# Single-residue changes in a minibinder against a Cyanophyceae acetyltransferase

The target was an acetyltransferase (ribosomal protein N-acetylase) from Cyanophyceae, or possibly one domain of it.

Target sequence: MLSQFPELETENLLLRQVNQSDAKAIFKHFSDKEVLRYHDLEAFTNIEQAKNIIASFYHKFHSQQMIRWGIAKKEDNVIIGTCGFHNWVQKSFQAEIGYELSQAYWRKGIMTEALTAMIKFGFKKMELNRITATVMLENIASMKLLENNGFVEEGVLREHGFWKGGFHDLKIFALLKKEALQYLKE

Starting binder sequence: MLWAFTFRDADGEEFTYIAETDDDDVDGEEAREFAEYLAEQFGYVSVTVTPPTPAERRQKIDL

Co-folded model of the target and the binder:
Amino acid sequence: MLSQFPELETENLLLRQVNQSDAKAIFKHFSDKEVLRYHDLEAFTNIEQAKNIIASFYHKFHSQQMIRWGIAKKEDNVIIGTCGFHNWVQKSFQAEIGYELSQAYWRKGIMTEALTAMIKFGFKKMELNRITATVMLENIASMKLLENNGFVEEGVLREHGFWKGGFHDLKIFALLKKEALQYLKE
Amino acid sequence: MLWAFTFRDADGEEFTYIAETDDDDVDGEEAREFAEYLAEQFGYVSVTVTPPTPAERRQKIDL
């Protein structure tokens, strides 16, 4: 049980709770259709939607359903993406990850840096045995990111998702604690 | 159970968040306790908890 929101620090990033004061950065991030191309979320068109999703992050953390970190650059503390765990099944020691990063920061190693910290937290502090991710088949970049972080493809969930007017096949990946020794050495 | 939390700031501006609580929260006691917590955390001066309208139910945003 987590009583306080867990902040994580990396070489270049602070993974922290998203506050209402971050609403403008969150709105900018989620208003970009390319950031949301493969996600079950329509691009935001007003700042109230950013305030709403931030409130949802607080609510779901408080109810032990989800942890959603804001990915902030250390140098200016500005949110450039989010990542976290959802679908947390505590009695089965598993949770699913989700993430997205603002376009300006793609292919710079930033998401790998954030995921490394998040995965360590999941195995060590959340006591997870299994971490999963589901990814649209067209999202090649995300699949490569997962494979590079040690995730193993487990199959295709046919028409598992429904969003933006259509059914979507999702590829499921998983990482088991026993496969993740590099994260556990620290 | 879905609830509409309508927060008000010192200038009277409103912000509405659509929250879900347990199915047995029929009187909204859990919802009200959490709404007051959020109002304090976000610095709002008051909050009202009501059942959501059909339009408000469609505004619910989650990741």

All structures were computational predictions, and every outcome was calculated from the modelled interface rather than measured.

## 1. Methionine in place of Phe42

Methionine in place of binder Phe42 was predicted to improve binding. From the first helix, phenylalanine had rested against target Gln20, Ala55 and Tyr58; methionine retained Ala55 and Tyr58. Binder Phe15 traded target Asn52 for Gln20, binder Tyr37 gained a hydrogen bond to target His62, and binder Leu38 reached target His59. The flexible, nonpolar side chain may have let its neighbours settle more comfortably. This variant became the parent.

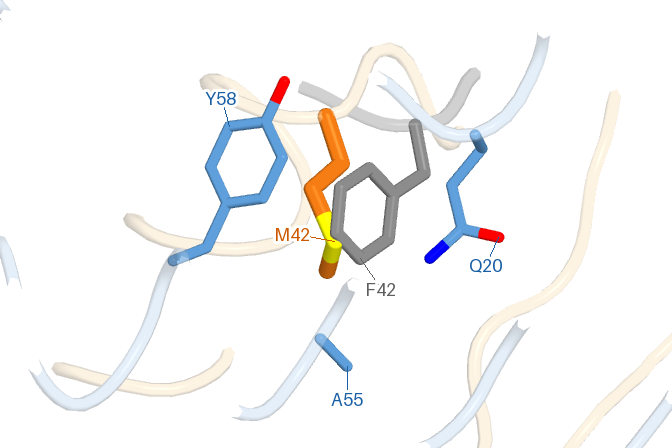
Methionine (orange) in place of binder Phe42 (gray), with target Gln20, Ala55 and Tyr58 in blue. Here and below, any dashes link polar atoms that lie close in one sampled model; only those that persist from model to model count as bonds in the text.

## 2. Tryptophan in place of Phe15

With tryptophan in place of binder Phe15, predicted binding was much weaker. Phenylalanine, on the second strand, had contacted target Gln20, Lys51 and Ala55. The larger ring gave up Gln20 and added target Glu48 and Asn52, while binder Leu38 and Gln41 lost target His62. Accommodating it may have disturbed this parent's helix contacts.

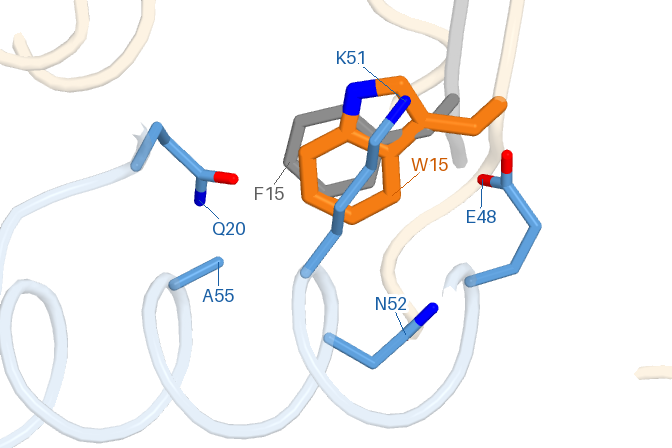
Tryptophan in place of binder Phe15, with target Gln20, Glu48, Lys51, Asn52 and Ala55.

## 3. Glutamine in place of Phe15

Glutamine in place of binder Phe15 was predicted to impair binding severely. The variant could not be placed reliably on the target, so its contacts were unknown. A polar amide was probably a poor substitute for a ring covering target Ala55 and the hydrocarbon stem of Lys51.

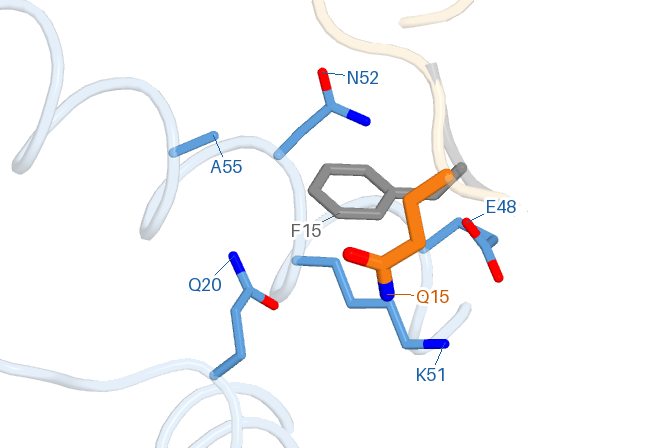
Glutamine in place of binder Phe15, overlaid on the parent's pose beside target Gln20, Lys51 and Ala55.

## 4. Threonine in place of Phe15

Predicted binding was far weaker with threonine in place of binder Phe15. The short, branched side chain still touched target Lys51 but no longer reached Gln20 or Ala55, suggesting that this patch called for a broad nonpolar surface.

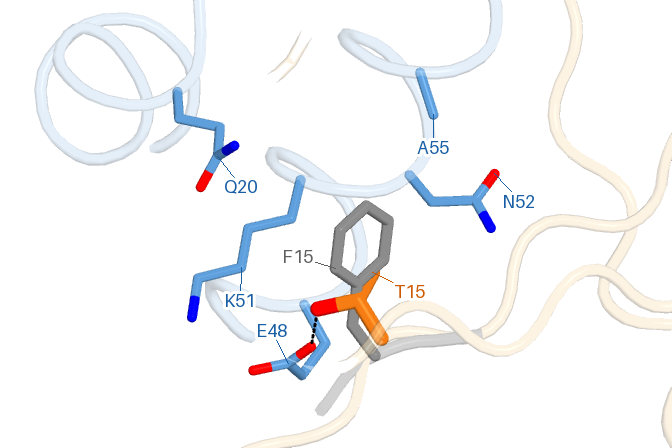
Threonine in place of binder Phe15, near target Gln20, Lys51 and Ala55.

## 5. Arginine in place of Glu20

Arginine in place of binder Glu20 made predicted binding weaker. Either side chain at this second-strand position only grazed target His59. Binder Phe15 shifted from target Gln20 to Asn52, and binder Leu38 lost target His62. These indirect shifts, or the reversal of charge, may have been responsible.

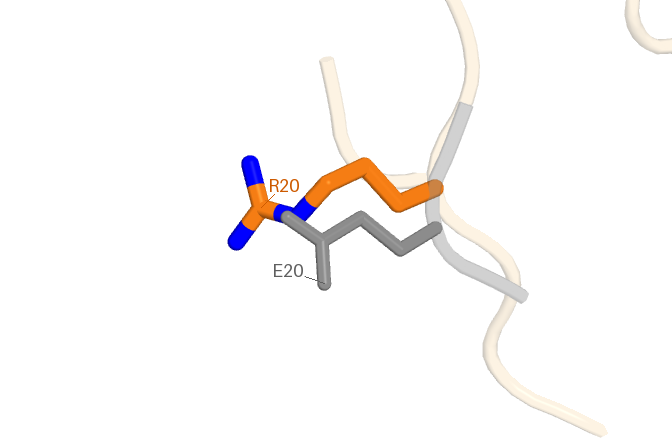
Arginine in place of binder Glu20, with no target residue near enough to show.

## 6. Asparagine in place of Tyr17

The variant with asparagine in place of binder Tyr17 had much weaker predicted binding. Tyrosine had extended from the second strand across target Ala55, Ser56 and His59, hydrogen bonding to the histidine. No dependable arrangement emerged for the variant. Although asparagine can form hydrogen bonds, it presumably lacked the necessary reach and surface.

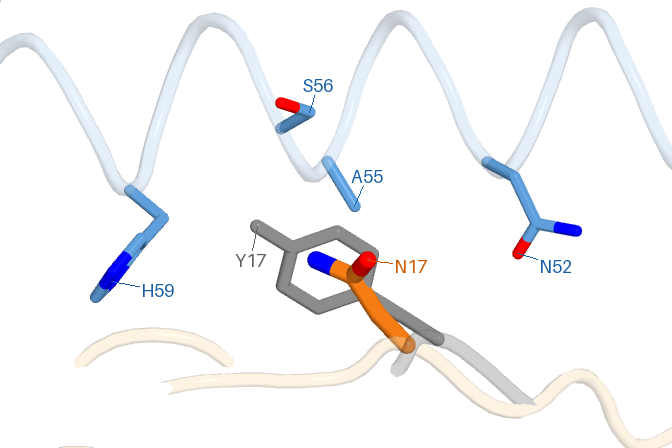
Asparagine in place of binder Tyr17, with target Asn52, Ala55, Ser56 and His59.

## 7. Isoleucine in place of Phe34

With isoleucine in place of binder Phe34, predicted binding was much stronger. Phenylalanine, on the first helix, had met target His59 and His62, whereas isoleucine met only His59. Target His62 also lost its hydrogen bond with binder Tyr37 and its contacts with binder Leu38 and Gln41. These losses did not themselves explain the gain, though a smaller side chain may have relieved crowding beside the histidines. This variant, carrying Ile34 and Met42, became the parent.

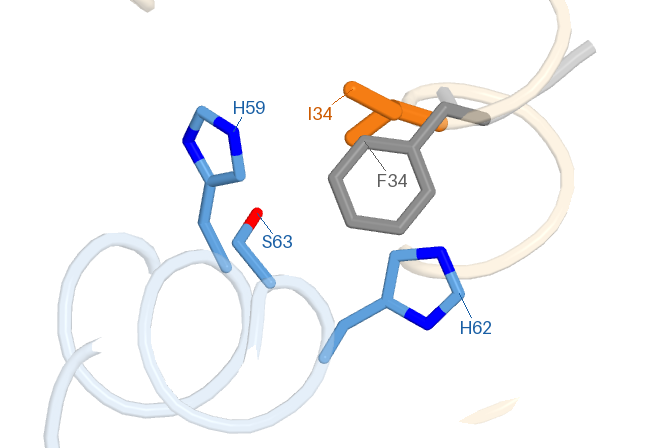
Isoleucine in place of binder Phe34, with target His59, His62 and Ser63.

## 8. Tyrosine in place of Thr16

Tyrosine in place of binder Thr16 was predicted to impair binding. The backbone hydrogen bond from this second-strand position to target Asn52 persisted. However, binder Phe15 and Tyr44 both lost target Gln20, and Phe15 picked up Asn52. The bulky ring may have altered how the strand lay against the target.

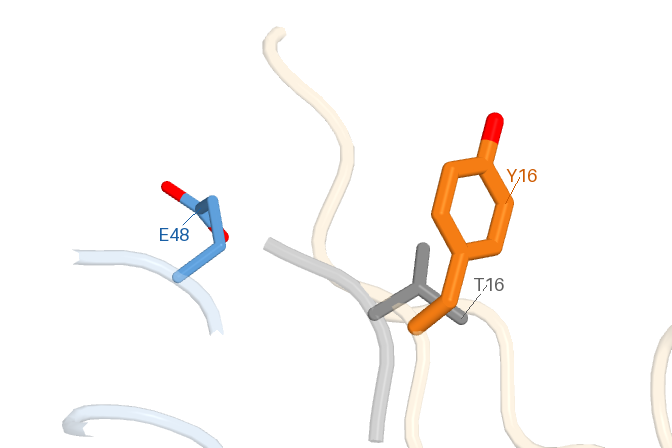
Tyrosine in place of binder Thr16, with target Glu48.

## 9. Phenylalanine in place of Tyr17

Phenylalanine in place of binder Tyr17 left predicted binding far weaker. The ring stayed against target Ala55, Ser56 and His59, but without the hydroxyl it lost the His59 hydrogen bond, and its contact with target Asn52 also disappeared. Binder Ile34 parted from His59, and binder Phe15 exchanged target Gln20 for Asn52. So large a cost from so small a change suggested that the hydrogen bond helped anchor the interface.

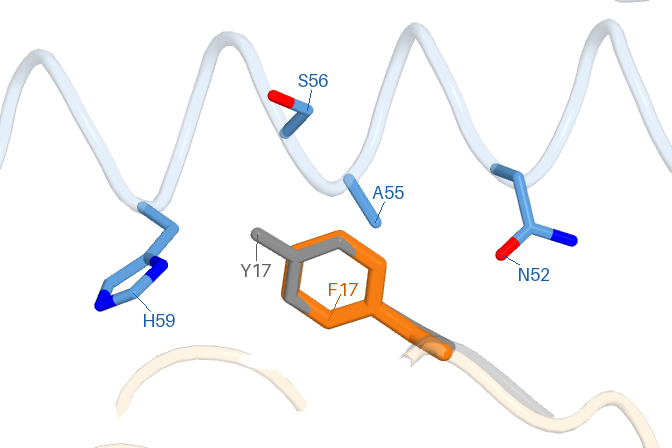
Phenylalanine in place of binder Tyr17, with target Asn52, Ala55, Ser56 and His59.

## 10. Tyrosine in place of Leu38

Tyrosine in place of binder Leu38 was predicted to impair binding greatly. Leucine, on the first helix, had lain against target Tyr58 and His59. Tyrosine kept Tyr58, left His59, and reached target Ala55 and Gln20, hydrogen bonding to the latter. Binder Met42 moved from target Ala55 to Asn19, and binder Phe15 from target Gln20 to Asn52. Displacing these neighbours apparently outweighed both the new hydrogen bond and another between binder Asp62 and target Ser56.

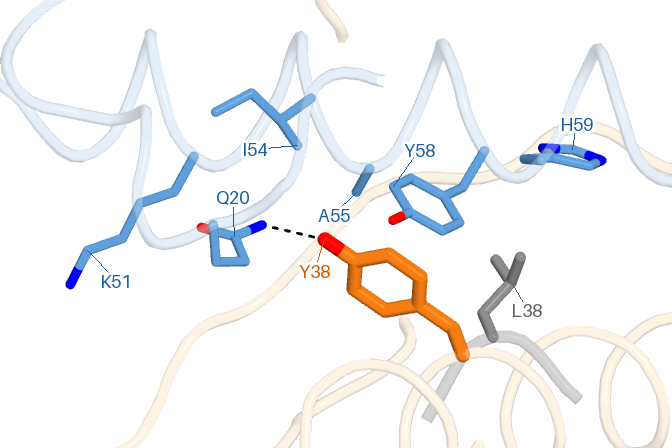
Tyrosine in place of binder Leu38, near target Gln20, Ala55, Tyr58 and His59.

## 11. Isoleucine in place of Leu38

Predicted binding was essentially unchanged with isoleucine in place of binder Leu38. Isoleucine kept target His59 and exchanged Tyr58 for Ala55. Binder Tyr37 took up target Tyr58, binder Met42 reached target Ile54, and binder Phe15 moved from target Gln20 to Asn52. An aliphatic residue of equal size seemed acceptable, and the Phe15 shift was evidently not always costly. The parent kept leucine.

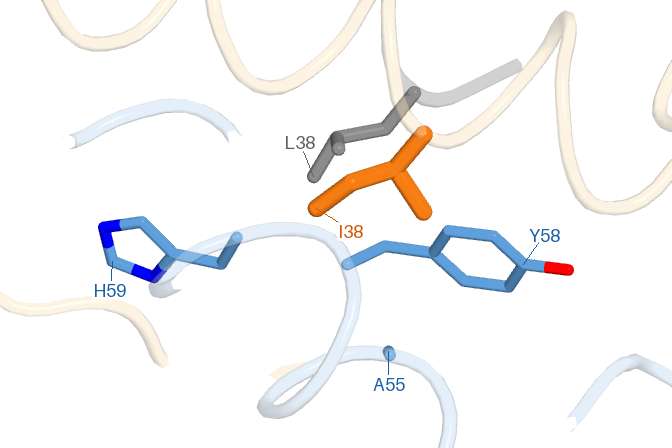
Isoleucine in place of binder Leu38, with target Ala55, Tyr58 and His59.

## 12. Threonine in place of Ile18

Threonine in place of binder Ile18 gave much weaker predicted binding. Both residues, on the second strand, made only marginal contact with target Asn52. Binder Phe15 and Tyr44 lost target Gln20, while Phe15 gained Asn52. The contacts did not readily account for so large an effect; isoleucine may have supported the binder's own fold.

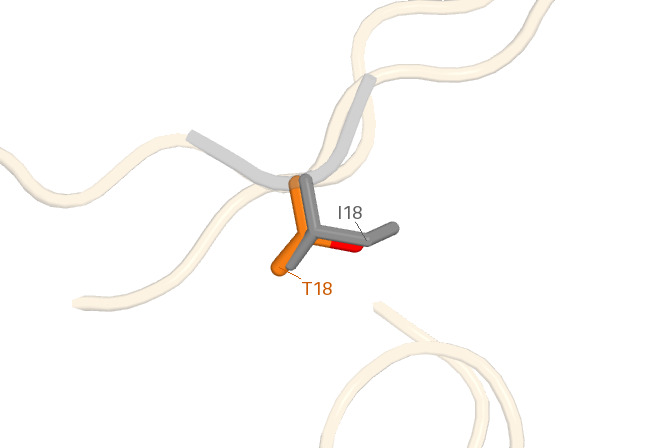
Threonine in place of binder Ile18, with no target residue within drawing range.

## 13. Tryptophan in place of Phe15, alongside Ile34

In the parent carrying Ile34, tryptophan in place of binder Phe15 left predicted binding about the same. Like phenylalanine, it contacted target Gln20, Lys51 and Ala55, though it exchanged Glu48 for Asn52. Binder Ile18 gained a backbone hydrogen bond to target Asn52. Unlike in variant 2, the larger ring kept Gln20, suggesting that its fit depended on the surrounding interface. The change was not carried forward.

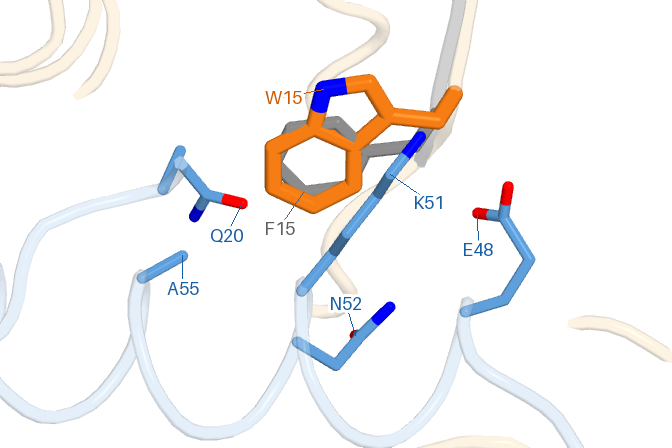
Tryptophan in place of binder Phe15, with target Gln20, Glu48, Lys51, Asn52 and Ala55.

## 14. Aspartate in place of Glu20

Aspartate in place of binder Glu20 had little effect on predicted binding. The shorter acid, like glutamate, merely brushed target His59. Together with the arginine variant, this hinted that charge mattered more here than exact length. Glutamate was retained.

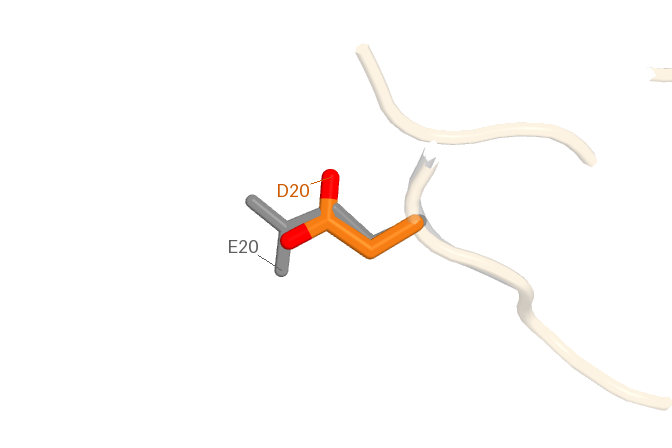
Aspartate in place of binder Glu20, with no target residue near enough to show.

## 15. Lysine in place of Gln59

With lysine in place of binder Gln59, predicted binding was similar to the parent's. Neither residue at this second-helix position engaged the target consistently, which probably explained why the added charge was tolerated. The parent kept glutamine.

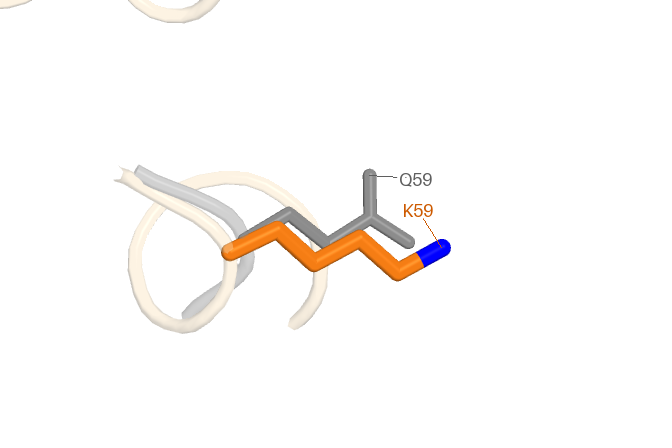
Lysine in place of binder Gln59, with no target residue within drawing range.

## 16. Tyrosine in place of Ile34

Tyrosine in place of binder Ile34 was predicted to impair binding sharply. It kept isoleucine's contact with target His59 and added His62, while binder Leu63 lost target Phe30. Both aromatic residues at this position thus reached His62 yet fared far worse than isoleucine, consistent with limited room for a ring.

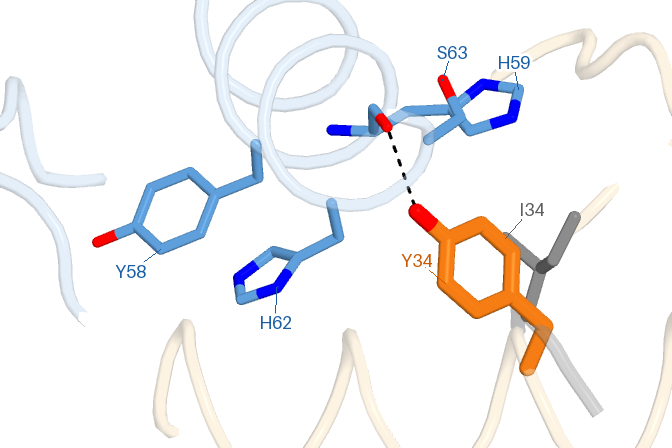
Tyrosine in place of binder Ile34, with target Tyr58, His59, His62 and Ser63.

## 17. Arginine in place of Met42

Predicted binding was far weaker with arginine in place of binder Met42. In this parent, methionine had nestled against target Gln20, Ala55 and Tyr58. The variant's position on the target was too uncertain to assign contacts, but burying a charge on this largely nonpolar patch was probably unfavorable.

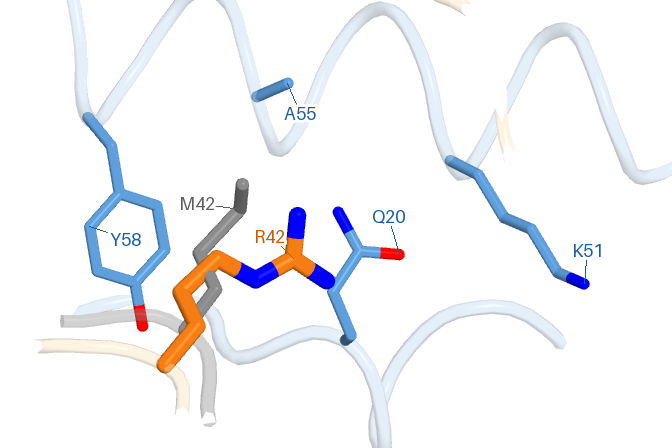
Arginine in place of binder Met42, overlaid on the parent's pose with target Gln20, Lys51, Ala55 and Tyr58.

## Final design and the target's preferences

The best design was variant 7, with methionine in place of Phe42 and isoleucine in place of Phe34. Its predicted binding was much stronger than that of the starting binder, and its interface was modelled with confidence.

Final binder sequence: MLWAFTFRDADGEEFTYIAETDDDDVDGEEAREIAEYLAEQMGYVSVTVTPPTPAERRQKIDL

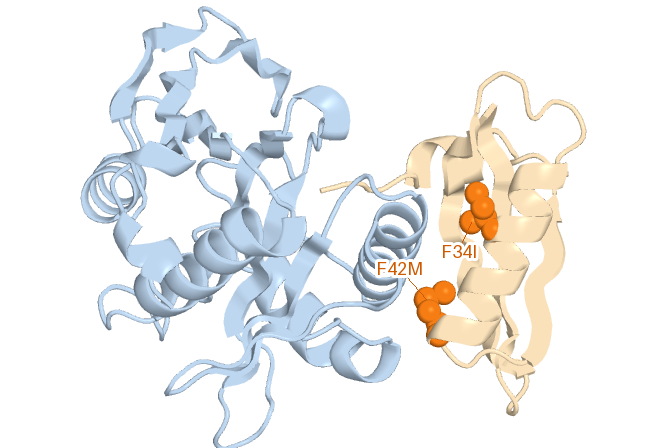
The final complex, with the target pale blue, the binder pale orange and the changed side chains as orange spheres.

On the binder's second strand, the predictions favored tyrosine at position 17, covering target Ala55 and Ser56 and hydrogen bonding to His59. They also favored an aromatic ring at 15, over target Gln20, Lys51 and Ala55, with phenylalanine more dependable than tryptophan. Binder Thr16, whose backbone bonded to target Asn52, and Ile18 were preferred to their replacements, and either acid suited position 20.

On the first helix, the predictions favored nonpolar, nonaromatic side chains: isoleucine at 34 and leucine or isoleucine at 38 against target His59, and methionine at 42 against target Ala55 and Tyr58. In the binder's tail, Ile61 contacted target Phe44, Gln49 and Ile53, Leu63 contacted target Phe30, Ile53, Phe57 and Arg68, and binder Asp62 formed a salt bridge with target Lys60. These tail positions were never varied, so their preferences remained untested.

The predictions disfavored smaller polar residues at binder positions 15, 17 and 18, loss of the Tyr17 hydroxyl, tyrosine at 16 or 38, aromatic rings at 34, and arginine at 20 or 42. Overall, they appeared to favor a comfortable fit against the target helix over additional contacts.